Minibinder design against a Chloroflexota gluconate 2-dehydrogenase subunit 3 family protein

Target sequence: MKTLSKTNSDTLAVIADLIIPREGTLPSPTDINIVEHIDDSISRTPRLIRLFVEGLKDIEGKDFLILKEKEQIDFLEKYESSHNLFFNELIRHTYNGYYTNPMVIKAIGMTGLPPQPTGYDLEQGENFKLLEKVRDRGQIWRNP

Starting binder: MSESERELLALEIAGRHMRQIEDKASPFAKKFFLKFFRLALERYGYDGLKPMAEFAREFMPEEYRRIVEEVKRSQ

Predicted complex (target, then binder):
Amino acid sequence: MKTLSKTNSDTLAVIADLIIPREGTLPSPTDINIVEHIDDSISRTPRLIRLFVEGLKDIEGKDFLILKEKEQIDFLEKYESSHNLFFNELIRHTYNGYYTNPMVIKAIGMTGLPPQPTGYDLEQGENFKLLEKVRDRGQIWRNP
Amino acid sequence: MSESERELLALEIAGRHMRQIEDKASPFAKKFFLKFFRLALERYGYDGLKPMAEFAREFMPEEYRRIVEEVKRSQ
Repeated sequence: MKTLSKTNSDTLAVIADLIIPREGTLPSPTDINIVEHIDDSISRTPRLIRLFVEGLKDIEGKDFLILKEKEQIDFLEKYESSHNLFFNELIRHTYNGYYTNPMVIKAIGMTGLPPQPTGYDLEQGENFKLLEKVRDRGQIWRNP
Repeated sequence: MSESERELLALEIAGRHMRQIEDKASPFAKKFFLKFFRLALERYGYDGLKPMAEFAREFMPEEYRRIVEEVKRSQ
């Protein structure tokens, strides 16, 4: 770990496994080393390091790890409503790490997904495409 | 891959996962997917998310519409 302590890492692993439900053959966040990924992704940004270390330490200090799973879920729902800034980054980094993991993408069964229409340039937004060829939803571009 | 490209990919893959498990997804899991969608919408705007907006609209139409309206008012 570059920035997270062992206790931070243990706490974050439990949280990640609750945030991302495991279905059938999908690996859990812990199975794909999500905590190592998150540690690396925050390691260059002092604000994110502080936010994660302080948030995880606060959760640890409230005896989160000894709660039963249902109580941990209830705790996190309440914690989110009062610690929105930390929870926003927690969700962002957990989802980015998990859902871009090659094992997870393969397990979801997405061959050729999602295509890069112009290689590496996604700043245009409109070049980014999902699974192609099914265009029976002709109202995809209607005004919001 | 840029940071924005990674986040947009993550949103697409997360959306596909949520579609696959639909009613089996707990309210807890659905809430966090919607939070991730909202965060991306706030950061990249609707035009940056057009391809992803279709999946969210189809999957959770009422929640999608509410989130889009709320983000538009806050910007």

All structures and binding effects described here were predicted by computation, not measured in a laboratory.

In round 1, the Ile13Val/Lys24Arg form was predicted to perform on a par with the starting binder, which remained the reference (the best design so far). On the first helix, the smaller Val13 still rested against the target's Tyr99 and Ile105. In the following loop, Arg24 turned a glancing contact with the target's Glu23 into a salt bridge, with no apparent net benefit.

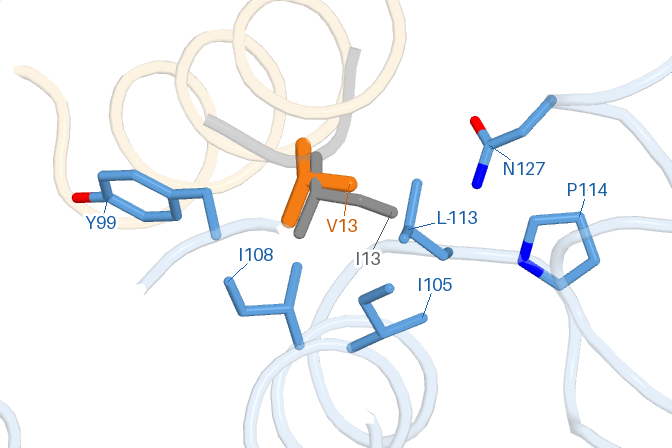
Ile13Val near the target's Tyr99 and Ile105, with the old side chain gray, the new one orange and target residues blue. Dashes in these pictures mark polar contacts in a single prediction; some don't hold up in repeat predictions, and the text doesn't count them.

Introduced in round 2, Glu7Arg/Phe55Ile impaired predicted binding and was dropped. Glu7, on the first helix, had formed a salt bridge with the target's Arg92 and leaned on its Asn96. Arg7 instead put two positive charges together. That was the likelier cause, since position 55, on the third helix, had no lasting target contact in either form.

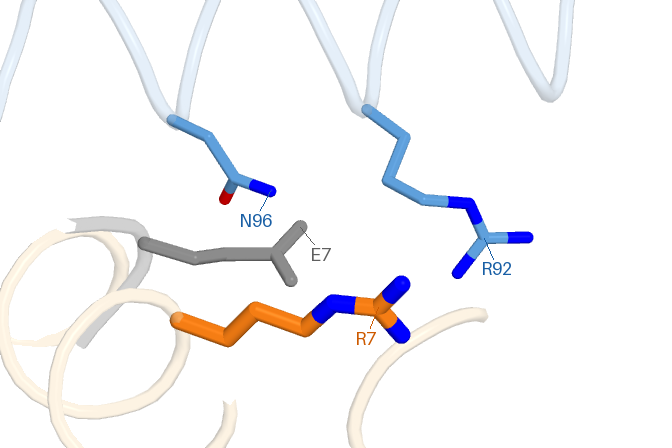
Glu7Arg beside the target's Arg92 and Asn96.

With Glu7Leu/Glu12Leu in round 3, modelled binding was far weaker than for the reference. Leu7 could not pair with the target's Arg92 and only grazed its Asn96, while position 12 traded a faint touch on the target's Lys129 for one on Leu131. The binder's Glu3 picked up a salt bridge to Arg92, evidently without compensating. The pair was discarded.

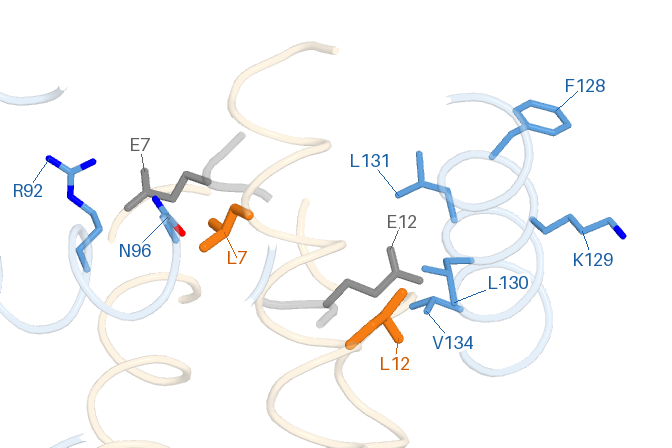
Glu7Leu/Glu12Leu with the target's Arg92, Asn96, Lys129 and Leu131.

Round 4 checked Ile13Met/Lys24His in silico, and it looked like a wash. The longer Met13 kept the target's Tyr99 and Ile105 and also reached Ile108 and Met110, while His24 lost the light touch on the target's Glu23. Wider hydrophobic contact did not displace the reference.

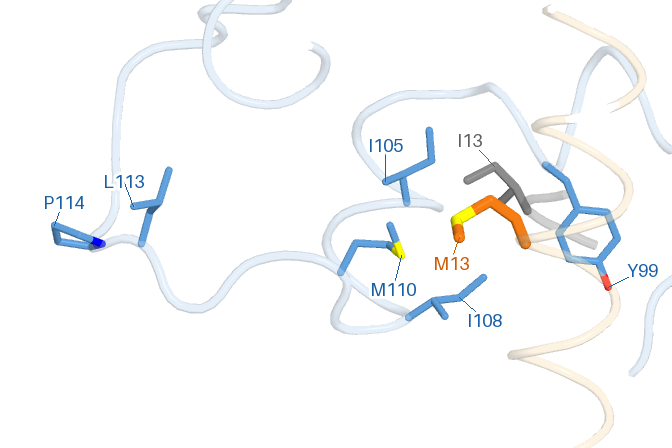
Ile13Met among the target's Tyr99, Ile105, Ile108 and Met110.

Round 5 modified the binder through Phe55Met/Arg57His, and its predicted affinity held steady. Both positions lay on the third helix, without persistent target contact before or after, so the reference stood.

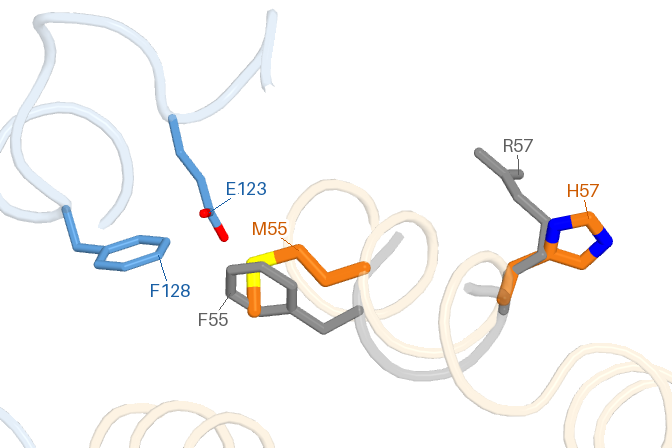
Phe55Met/Arg57His with the target's Glu123 and Phe128, the old binder overlaid on the new pose.

With Arg16Met/Lys31Tyr in round 6, the modelled complex seemed just as tightly bound, and neither swap was kept. Met16, on the first helix, retained the target's Ile108 but lost Met110. On the second helix, Lys31's salt bridge to the target's Glu77 gave way to a hydrogen bond and packing between Tyr31 and the target's Glu80, perhaps an even exchange.

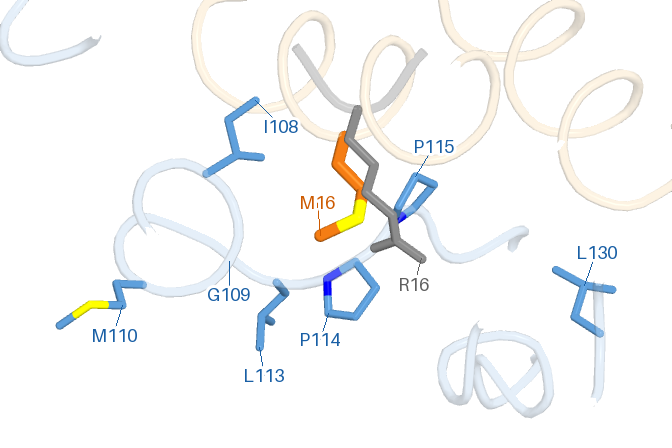
Arg16Met near the target's Ile108 and Met110.

In round 7, the Arg19Gln/Lys24Tyr form performed as well as the reference in the predictions and was not adopted. Position 19, on the first helix, had no steady partner either way, and Tyr24 gave up only a marginal contact with the target's Glu23.

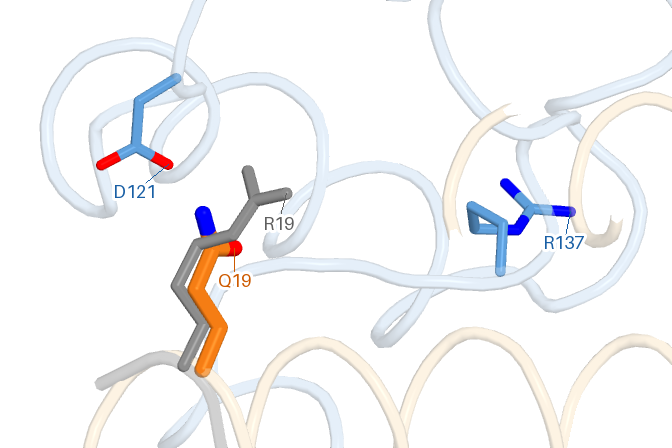
Arg19Gln with the target's Asp121 and Arg137.

Introducing Ile13Met/Phe36Trp in round 8 had no evident effect on computed binding. Met13 again extended its reach, now to the target's Ile108 and Leu122. On the second helix, Phe36 had lain against the target's Ile91, Arg92 and Tyr95, and the bulkier Trp36 exchanged Ile91 for Tyr99. The surface seemed to accommodate larger side chains without rewarding them, and the reference stayed.

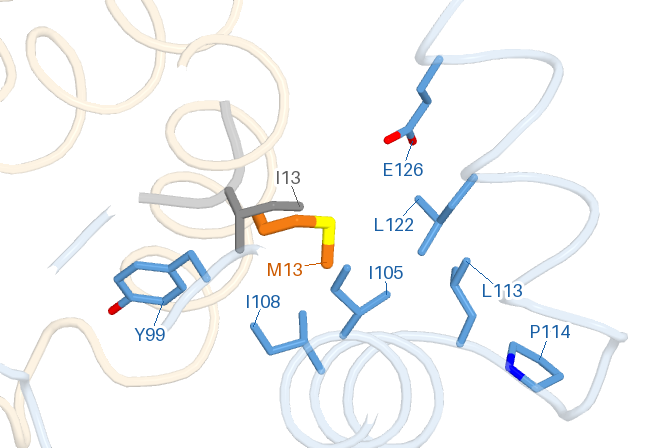
Ile13Met beside the target's Tyr99, Ile105, Ile108 and Leu122.

With Arg16Tyr/Leu39Val in round 9, predicted binding was weaker than for the reference. Tyr16 left the target's Ile108 and Met110 to hydrogen-bond with Asn127, while the shorter Val39, on the second helix, still touched the target's Asn88. The binder's Phe32 also lost the target's Tyr95, though Phe33 gained packing there. Leaving the hydrophobic patch may have hurt, but neither swap was tested alone, and both were dropped.

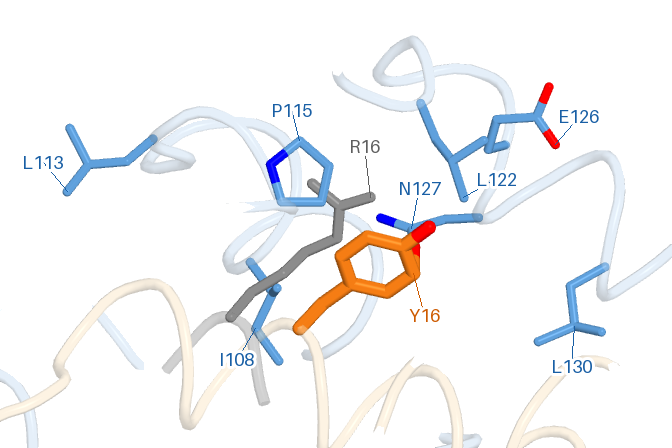
Arg16Tyr with the target's Ile108 and Asn127.

Checked computationally in round 10, Glu5Tyr/Phe28Met looked like a draw and was set aside. Tyr5 removed a negative charge from near the target's Glu123. On the second helix, Phe28 had covered the target's Leu18, Ile73, Leu76 and Glu77, whereas Met28 kept only Ile73. Either the ring mattered little or its loss was offset, possibly by the relieved repulsion.

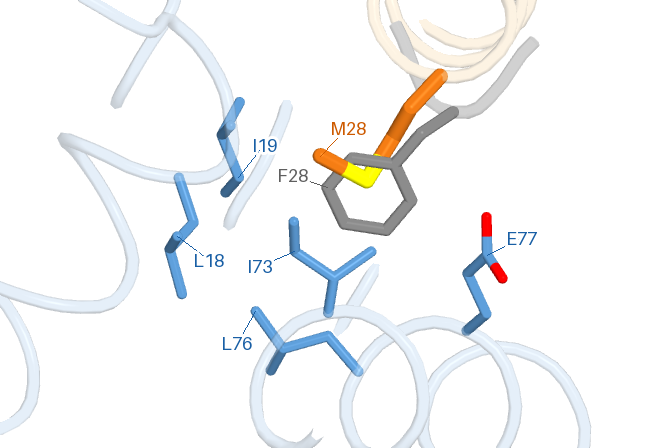
Phe28Met near the target's Leu18, Ile73, Leu76 and Glu77.

Round 11 altered the binder through Lys24Arg/Phe28Arg, and its predicted affinity rose, making this the new reference. Arg24 had no steady partner this time. Arg28 kept the packing on the target's Ile73 and hydrogen-bonded to the backbone of its Leu18, which a phenyl ring cannot do. The binder's Arg6 also gained contacts with the target's His37, Asn96 and Thr100, but had done so in round 10 without a net gain. Arg28 was thus the more plausible contributor, although it was never tested alone.

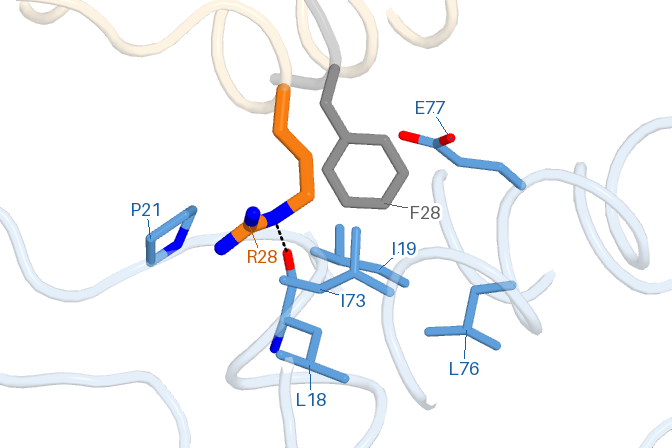
Phe28Arg beside the target's Leu18 and Ile73.

With Met1Ala/Ala14Met in round 12, the modelled complex seemed more loosely bound than the new reference, and the swaps were dropped. Position 1 made no lasting contact. Met14, on the first helix, met the target's Tyr95 and Tyr99 as alanine had, but the binder's Phe33 lost its backbone hydrogen bond to Tyr95, and its His17 and Ile21 lost contacts with the target's Glu23. The larger side chain may have disturbed a close fit.

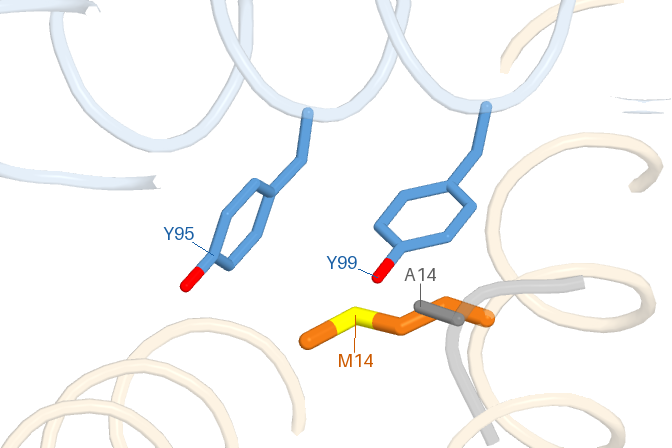
Ala14Met against the target's Tyr95 and Tyr99.

In round 13, the Glu7Val/Arg43Asn form was predicted to perform worse than the reference and was rejected. Asn43, on the second helix, removed a positive charge from beside the target's Arg92, along with most of the packing there. Val7 lost the salt bridge to that same arginine and merely brushed the target's Asn96. As in rounds 2 and 3, losing Glu7 accompanied a decline.

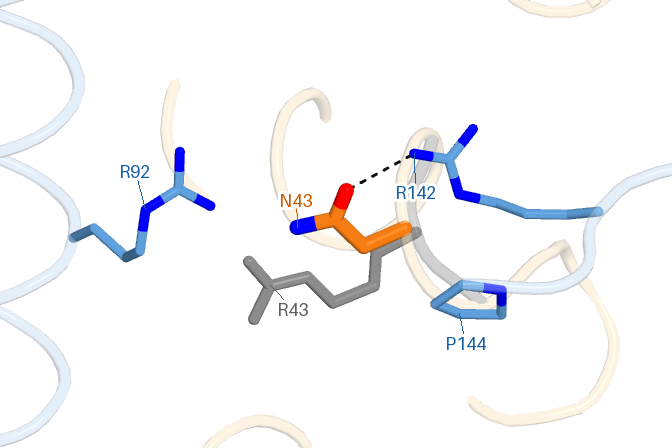
Arg43Asn near the target's Arg92, the old binder overlaid on the new pose.

Introduced in round 14, Gln20Phe/Lys35Gln left predicted binding about the same and was not kept. On the first helix, Phe20 replaced hydrogen bonds to the target's Thr111 and Ile108 backbone with packing on Thr111. On the second, Gln35 lost lysine's salt bridge to the target's Glu80 but still hydrogen-bonded to Asn88 and touched Ile91. The contacts did not explain why these losses cost so little.

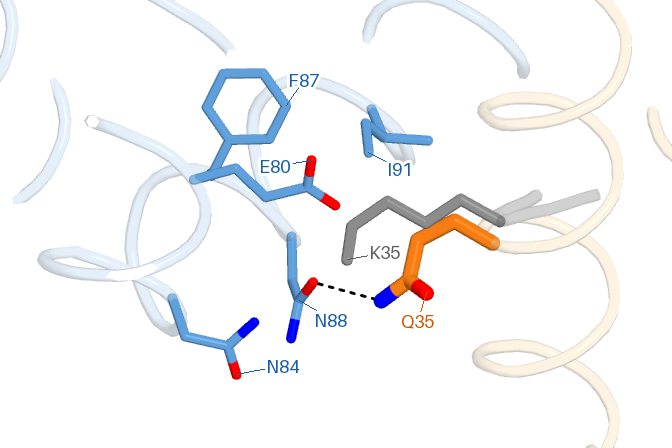
Lys35Gln among the target's Glu80, Asn88 and Ile91.

With Gln20Lys/Phe32Tyr in round 15, computed binding was level with the reference, which stayed. Lys20 hydrogen-bonded to the target's Thr111, including its backbone, and gave up the bond to Ile108. On the second helix, Tyr32 lost the target's Tyr95 but still sat against Ile19, Phe87 and Ile91, a hydrophobic patch that apparently accepted either ring.

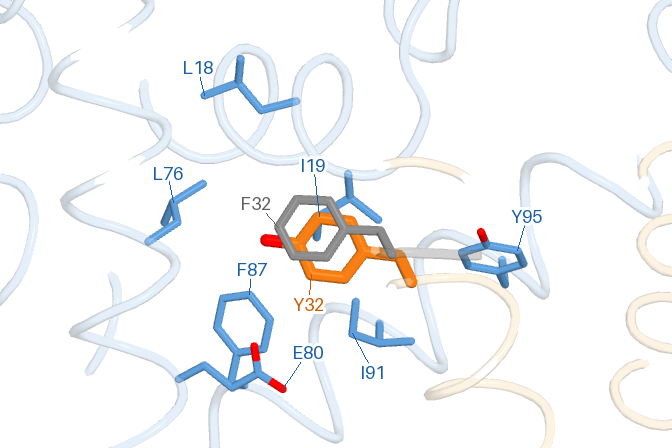
Gln20Lys/Phe32Tyr's position 32 against the target's Ile19, Phe87, Ile91 and Tyr95.

Round 16 checked Ala14Gly/Tyr44Ile in silico; it looked like a downgrade and was discarded. Position 44, on the second helix, had no steady target contact either way. Without alanine's methyl group, Gly14 lost the target's Tyr95 and scarcely reached Tyr99, and glycine also tends to destabilize helices. Together with round 12, this suggested a space sized for alanine.

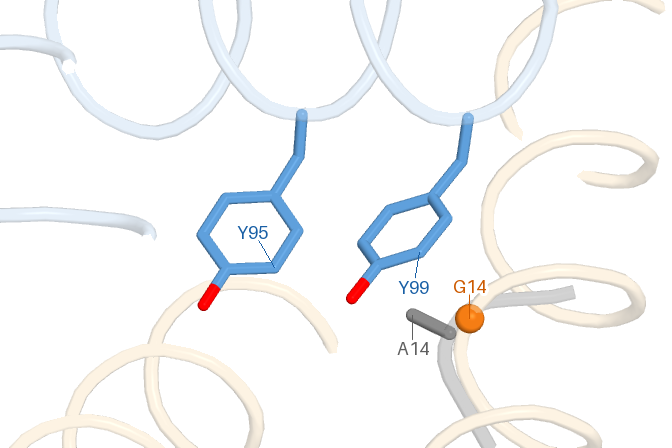
Ala14Gly beside the target's Tyr95 and Tyr99.

Round 17 changed the binder through His17Asn/Phe36Met, and its predicted affinity rose, so both swaps were kept. On the first helix, the smaller Asn17 still packed against the target's Tyr99 and Ile108, but gave up histidine's hydrogen bonds to Glu23 and Tyr99 and its contact with Leu26. The flexible Met36 retained the target's Ile91, Arg92 and Tyr95. As the pose shifted, the binder's Ser26 hydrogen-bonded to the target's Glu23, and Arg28 settled against the target's Leu18 and Pro21. The gain may have come from this reseating, but neither swap could be credited alone.

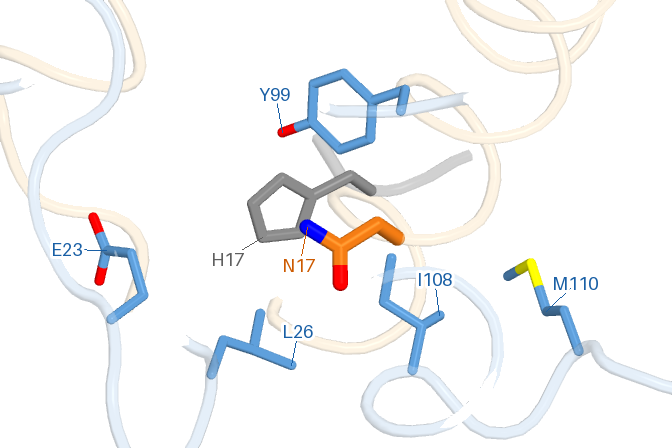
His17Asn near the target's Glu23, Leu26, Tyr99 and Ile108.

The round 17 design was the best overall, carrying His17Asn/Lys24Arg/Phe28Arg/Phe36Met. It was predicted to bind far better than the starting binder, with a confidently modelled interface.

Final binder: MSESERELLALEIAGRNMRQIEDRASPRAKKFFLKMFRLALERYGYDGLKPMAEFAREFMPEEYRRIVEEVKRSQ

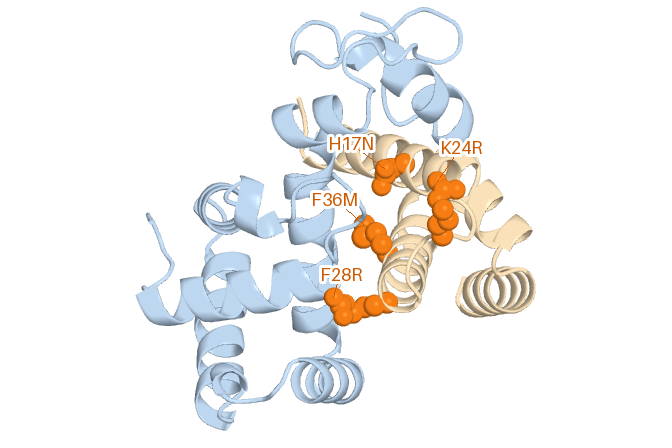
The whole final complex, with the target pale blue, the binder pale orange and side chains that differ from the start as orange spheres.

The predictions favored a binder that met this target with its first two helices and the loop between them. They favored glutamate at binder position 7, facing the target's Arg92, and alanine at 14, against its Tyr95 and Tyr99. Position 13 accepted several hydrophobic side chains, and 32 accepted phenylalanine or tyrosine on the patch around the target's Phe87 and Ile91. The gains came with arginine at 28, bonding to the target's Leu18 backbone, and with asparagine at 17 together with methionine at 36. Binder positions 20, 24, 31 and 35 were tolerant, and extra hydrophobic bulk at 13 and 36 brought no predicted benefit. With the caveat that every swap was tested in a pair, the predictions argued against a positive or hydrophobic residue at 7, against either enlarging or removing the side chain at 14, and against combining tyrosine at 16 with valine at 39.